# Designing a minibinder against an Edaphobacter N-acetyltransferase

The target, an N-acetyltransferase from Edaphobacter or possibly one domain of it: MTKDEMETLIKTKTRNKVRIRHLEQREGDSVAFLSYSIDDPNKMTIWHTEVPLSLQHMGIGGKLVEEAVQMAARDSSYLRIVCPFAKEHLASHPELRDRYAVQLQ

The starting design, a 94-residue minibinder: GPEIEENEIEGDVEIDEDMTAEEIVQAALDKANELLEEYRDEPEFRNMPLSFEIEMPDGEIKEALFRVMENGEVSEEDKDALIELAEEYLESVQ

Predicted structure:
Amino acid sequence: MTKDEMETLIKTKTRNKVRIRHLEQREGDSVAFLSYSIDDPNKMTIWHTEVPLSLQHMGIGGKLVEEAVQMAARDSSYLRIVCPFAKEHLASHPELRDRYAVQLQ
Amino acid sequence: GPEIEENEIEGDVEIDEDMTAEEIVQAALDKANELLEEYRDEPEFRNMPLSFEIEMPDGEIKEALFRVMENGEVSEEDKDALIELAEEYLESVQ
């Protein structure tokens, strides 16, 4: 392997990425999701929750938020909430914060 | 039980110190549009944010969050955040 080939390989092996992270629940051809990020060093951000009309009124949005809260708790992450639905859900269900001992930002 | 699944997709972005910040951001945007093609038949995911992650020379990963609009572009606010990240990288490798 030449020096130029090695330098090219090293450049292509750097960890520069575009990434998509979400929690999803599928029912038939419909999908609901919650988008999140893991912010360095130990913060999780909930950005967006989408529940299509066909899946509304089934509690799916709340389940997605609860799973995200559990993830933050398992990782001892601070939880930042940008998503309006997730904010309202946690405000309406203070027991979730207490049950999982999640710190909010 | 958990009917909820974690999902993660990613694409490598090739950058180097000879690129401008604008070229780095365009490379990230091109990759983002490529990944979003997988969801072209699932419009529910159109508002999904993405992260652009850059490994700095010391090994630290830094990131910026952004959304791709229907026209394949980013808002001015998101573009500013991506440019800031790219400039930080370029500063770190100079």

The site centered on a target strand running from R15 to R26. Binder strands 1 and 2 both made backbone hydrogen bonds to it, among side chains that were basic (K17, R19, R21), nonpolar (V18, I20) and acidic (E24). Neighboring target strands supplied F33, S37 and W47, and a helix supplied K63 through R74.

All structures and binding outcomes here came from computer prediction, not from measurement. Each step altered the incumbent, the best design up to that point, and was compared with it. Changed positions always belong to the binder.

## The margins of the site

Step 1 changed L to R at position 65 in strand 3, where the leucine lay against target W47. The change was predicted to be tolerated, and the incumbent stayed. Arginine also rested on W47, so its long side chain probably served the ring about as well.

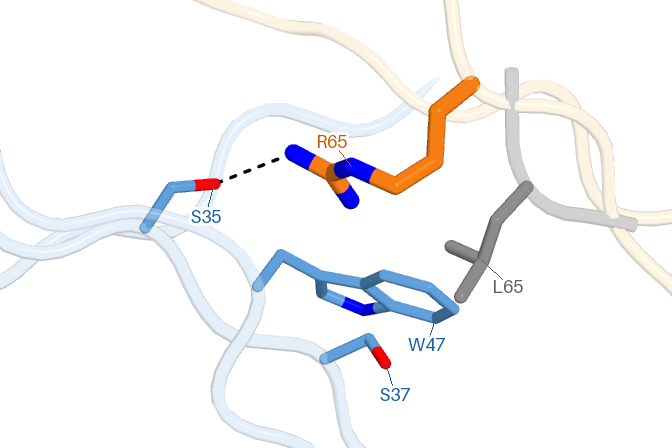
L to R at position 65 with target S35, S37 and W47; close-ups show the old side chain in gray, the new in orange and target residues in blue. Here and below, any dashes link polar atoms that lie close in one sampled model; the text goes by what most predictions agree on, which may be fewer bonds.

Step 2 changed E to L at position 3, a loop residue that only grazed target E24 and Q25. Predicted binding was essentially unchanged, and the leucine was not kept. It made equally little contact, suggesting that this position lay too far out to matter much.

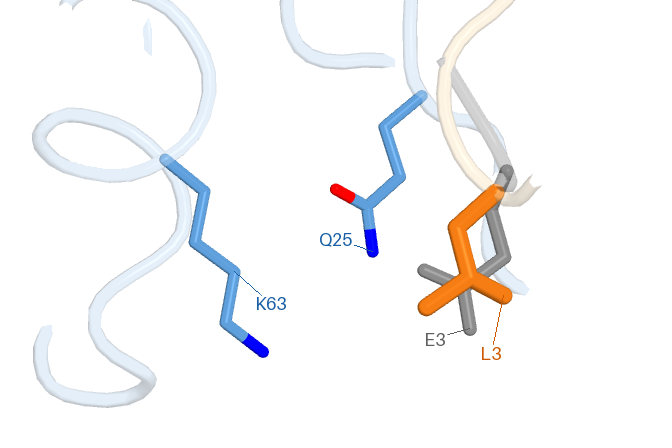
E to L at position 3, with target Q25 and K63.

Step 3 combined I to E at position 15 with L to F at positions 35 and 36. Loop residue I15 had contacted target N16, while in helix 1, L35 met target V18 and L36 brushed I20. The variant was predicted to bind far worse and was dropped. No reliable binding arrangement emerged. The new charge or the bulkier rings might have disrupted packing, but their effects could not be separated.

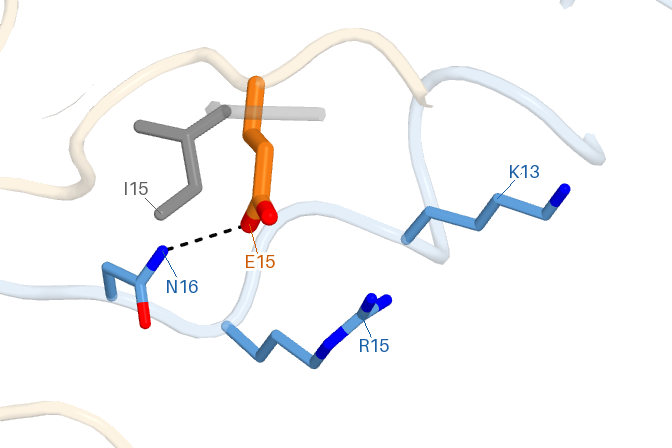
I to E at position 15, with target K13, R15 and N16.

## Along the paired strands

Step 4 changed E to R at position 8 in strand 1, where the glutamate formed salt bridges with target R19 and R21. The reversal was predicted to be severely damaging and was rejected. The new arginine sat close to both target arginines, so attraction had likely become repulsion. A hydrogen bond gained between binder E6 and target Y36 evidently did not compensate.

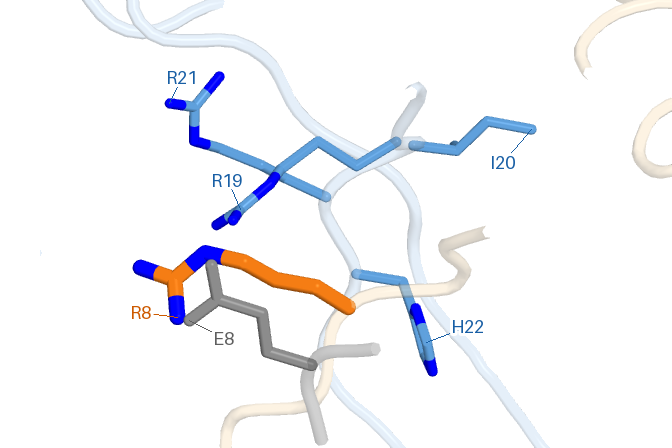
E to R at position 8, with target R19, I20, R21 and H22.

Step 5 changed E to S at position 53 in strand 2. This glutamate also bridged to target R19 and R21, and its backbone bonded to K17. The variant was predicted to bind about as well, leaving the incumbent in place. Serine preserved the backbone bond and hydrogen-bonded to R19. Together with step 4, this suggested that losing an acid here cost less than placing a base beside the arginines, although the positions differed.

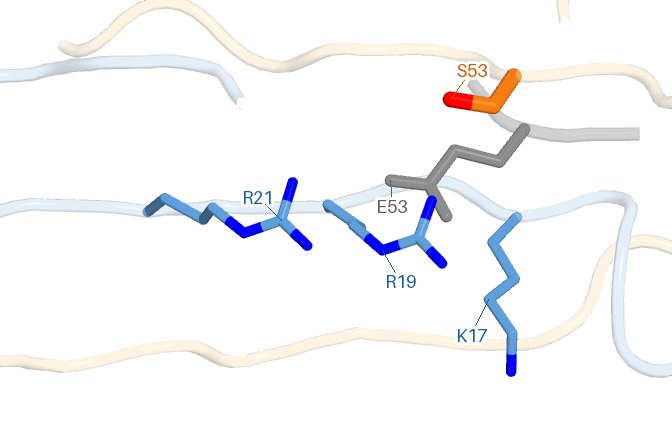
E to S at position 53, with target K17, R19 and R21.

Step 6 changed E to V at position 10, V to E at position 13 and R to V at position 67. E10 had formed salt bridges with target K17 and R19. V13 had bonded to the N16 backbone and lain against K17 and V18, while R67 scarcely reached target H48. Predicted binding fell sharply, and the set was discarded. The complex could not be modelled with confidence. Lost salt bridges and a charge beside V18 were both plausible causes, neither tested alone.

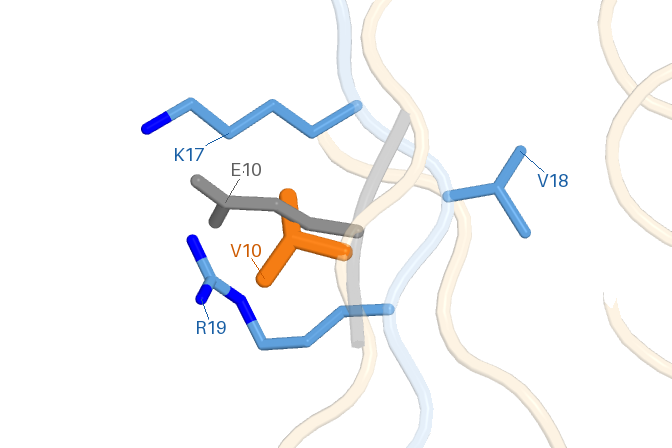
E to V at position 10, with target K17, V18 and R19.

Step 7 changed E to P at position 6 in strand 1, where the glutamate touched target L23 and M71 and sat near the like-charged E67. The change was predicted to be neutral and was not adopted. Proline held on to L23 but lost M71, a loss perhaps balanced by relief of repulsion from E67.

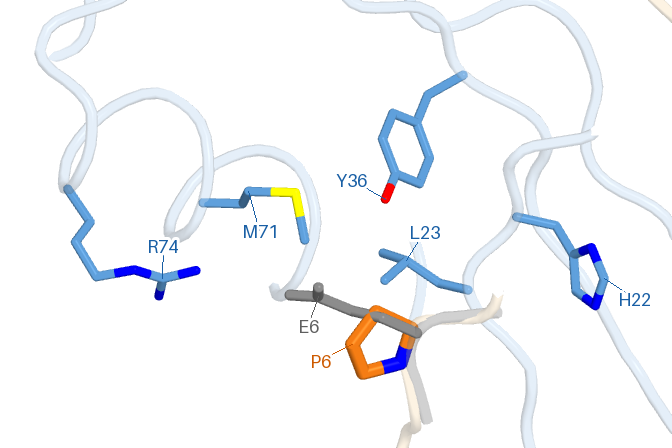
E to P at position 6, with target H22, L23, Y36, M71 and R74.

## The face around V18, I20 and H22

Step 8 changed F to H at position 52 in strand 2, whose phenyl ring pressed on target V18. The histidine variant was predicted to bind much worse and was set aside. It yielded no dependable model of the complex. A smaller, more polar ring probably suited the valine poorly and may also have unsettled the binder's own core.

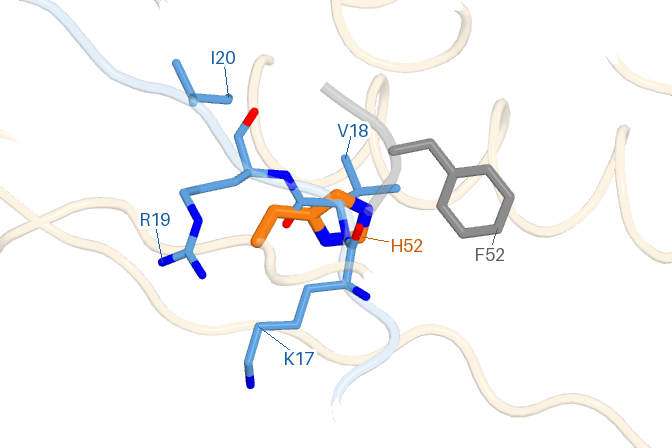
F to H at position 52, overlaid on the earlier design's pose, with target K17, V18, R19 and I20.

Step 9 changed E to D at position 44, F to Y at position 45 and L to K at position 50. In helix 2, E44 had skimmed target V31, F33 and E50, and F45 had contacted H22, V31 and F33. In strand 2, L50 had covered target V18 and I20. The combination was predicted to be highly damaging, so the incumbent stood. No trustworthy placement was found. Burying lysine against nonpolar residues was a likely problem, though the other changes could have contributed.

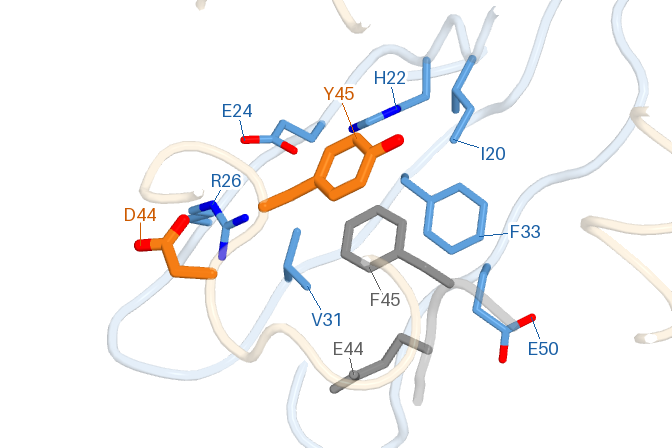
F to Y at position 45 and E to D at position 44, overlaid on the earlier design's pose, with target I20, H22, E24, R26, V31, F33 and E50.

Step 10 changed F to W at position 45, again replacing the ring that met target H22, V31 and F33. This design was predicted to bind worse and was not retained. Tryptophan kept V31 and F33 but lost H22, suggesting that the larger ring fitted the space less well.

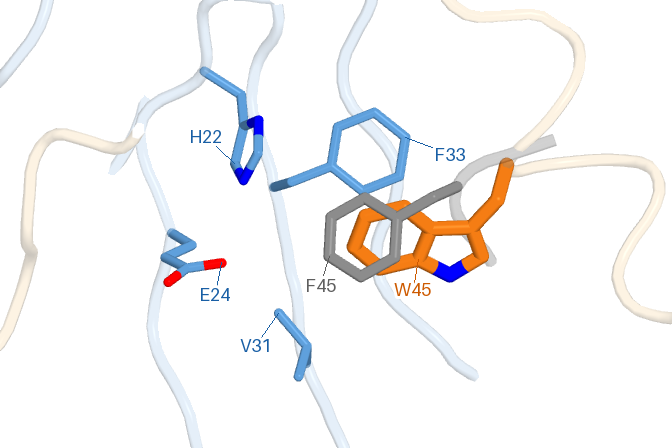
F to W at position 45, with target H22, E24, V31 and F33.

Step 11 changed E to Q at position 44, L to I at position 50 and S to E at position 51. E44 had made only glancing contacts, L50 had lain on target V18 and I20, and S51 had bonded to the R19 backbone. The trio was predicted to be advantageous and became the incumbent.

Q44 now rested on target H22 and F33 and hydrogen-bonded to E24, while I50 maintained the nonpolar contacts. E51 kept the backbone bond, lay along R19, R21 and S37, formed a salt bridge with R21 and hydrogen-bonded to the I38 backbone. Binder F45 gave up V31 and F33 and gained I20, and L35 loosened from V18. Removing an acid near E24 and adding one near R21 both made chemical sense, but no single change could be credited.

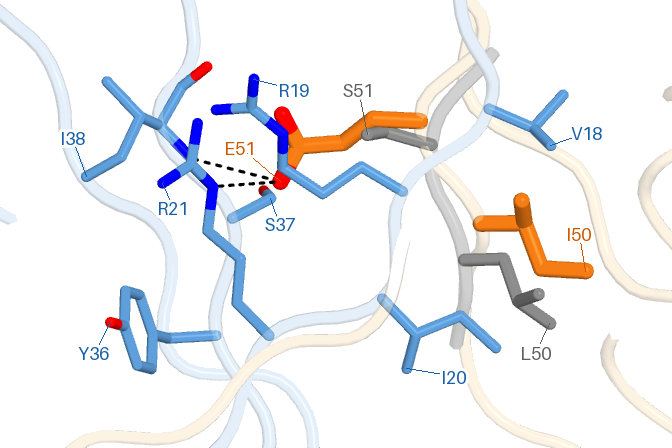
S to E at position 51 and L to I at position 50, with target V18, R19, I20, R21, Y36, S37 and I38.

Step 12 changed A to N at position 28 in helix 1, where the alanine lay just within reach of target V18. Weaker binding was predicted, and the alanine stayed. Asparagine added no contact, and binder F52 lost its hold on V18. The larger polar group may have disturbed the packing around that ring.

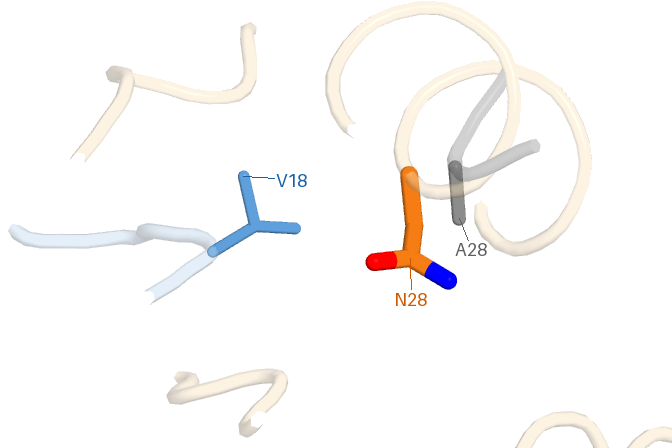
A to N at position 28, with target V18.

Step 13 changed I to N at position 50, where the isoleucine covered target V18 and I20. The change was predicted to be very damaging and was rejected. The model no longer settled on a credible complex. Leucine and isoleucine had both fitted here, whereas asparagine and the lysine-bearing variant had not, pointing to a need for a nonpolar side chain.

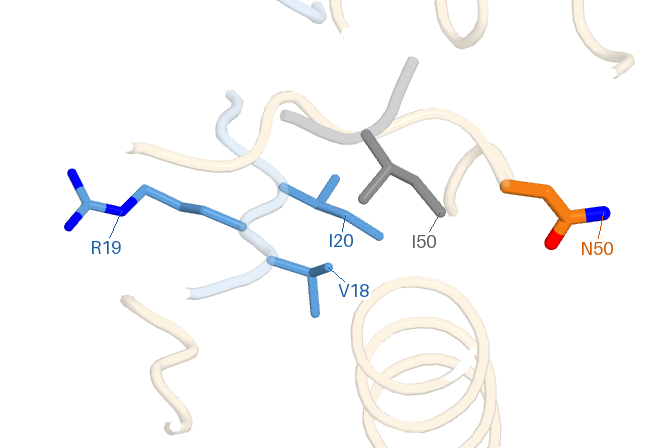
I to N at position 50, overlaid on the earlier design's pose, with target V18, R19 and I20.

## The surroundings of E24 and V18

Step 14 changed E to Y at position 3, N to R at position 7 and L to K at position 35. E3 had been marginal to target E24 and Q25, and L35 to V18. In strand 1, N7 had touched target H22 and bonded to its backbone. The variant was predicted to bind much like the incumbent, which remained. R7 added a salt bridge with E24, Y3 stayed peripheral and K35 made no lasting target contact. Binder F52 again lost V18, so a gain and a loss may have cancelled.

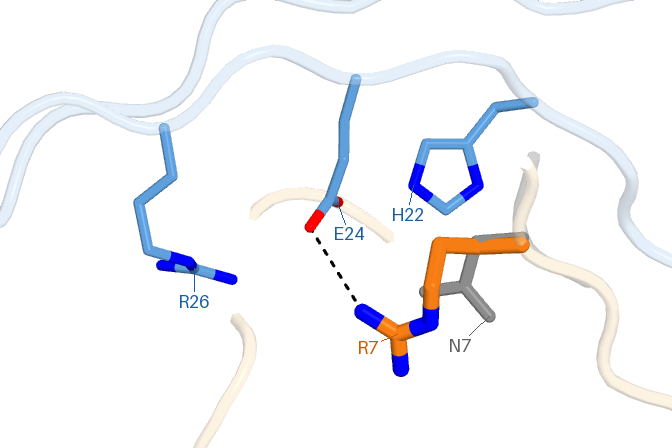
N to R at position 7, with target H22, E24 and R26.

Step 15 changed F to Y at position 66 in strand 3, where the phenylalanine contacted target V18. The variant was predicted to bind far worse and was abandoned. Tyrosine made no persistent target contact, although binder L35 and L36 now met V18 and I20. Its hydroxyl may have been hard to accommodate in nonpolar surroundings, though the contacts did not fully explain so large an effect.

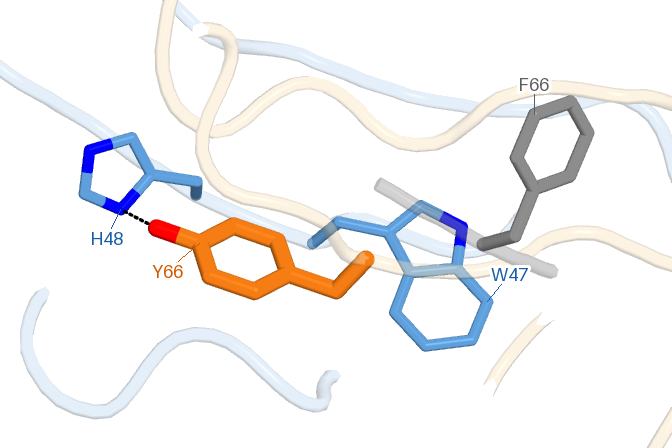
F to Y at position 66, with the old binder overlaid on the new pose and target W47 and H48 drawn.

Step 16 changed N to R at position 7 alone, replacing the asparagine that lay on target H22 and bonded to its backbone. This design was predicted to bind better and became the incumbent. Arginine retained both interactions and reached E24 to form a salt bridge, which apparently outweighed its proximity to target R26. The result suggested that one or both companion changes in step 14 had masked this benefit.

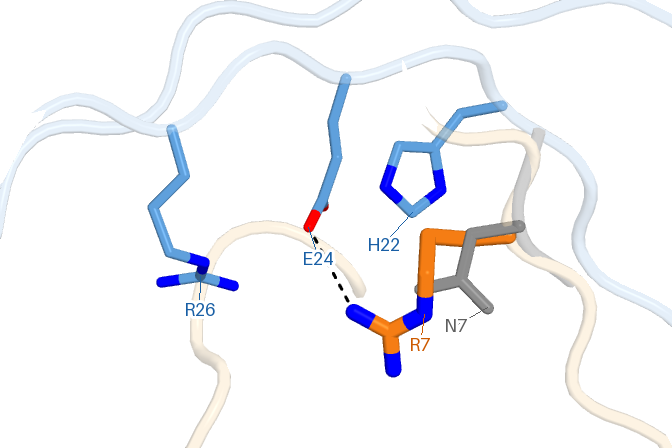
N to R at position 7 as a single change, with target H22, E24 and R26.

## The whole interface

The best design overall came from step 16 and carried R7, Q44, I50 and E51. It was predicted to bind better than the starting design, with a confidently modelled interface.

Its sequence: GPEIEEREIEGDVEIDEDMTAEEIVQAALDKANELLEEYRDEPQFRNMPIEFEIEMPDGEIKEALFRVMENGEVSEEDKDALIELAEEYLESVQ

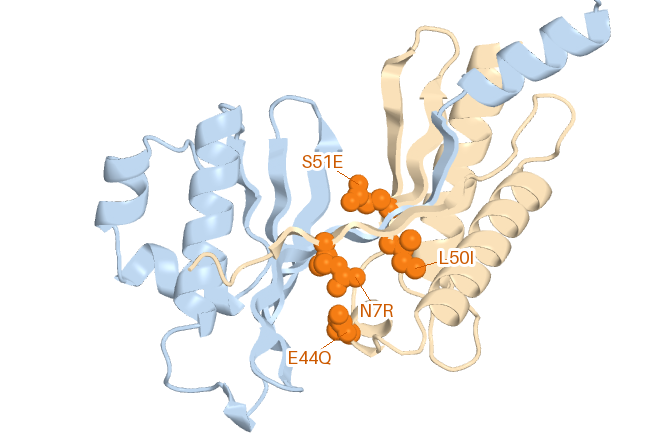
The final complex, with the target in pale blue, the binder in pale orange and side chains that differ from the start as orange spheres.

The predictions favored a binder that paired two strands with the target strand and matched its side chains. Target V18 and I20 called for nonpolar cover, with isoleucine or leucine at binder position 50, phenylalanine at 52 and 66, and alanine nearby at 28. Phenylalanine was preferred over tryptophan at 45, beside target H22.

Target K17, R19 and R21 were met by glutamates at binder positions 8, 10 and 51, though the last two were never tested alone and position 53 accepted serine. Near target E24, the predictions favored arginine at 7 and, as part of a combination, glutamine at 44. Positions 3, 6 and 65 tolerated the substitutions tried. The changes to avoid, by these predictions, were a positive charge facing R19 and R21, a bulkier ring at 45, and polar groups in the packing around V18 and I20.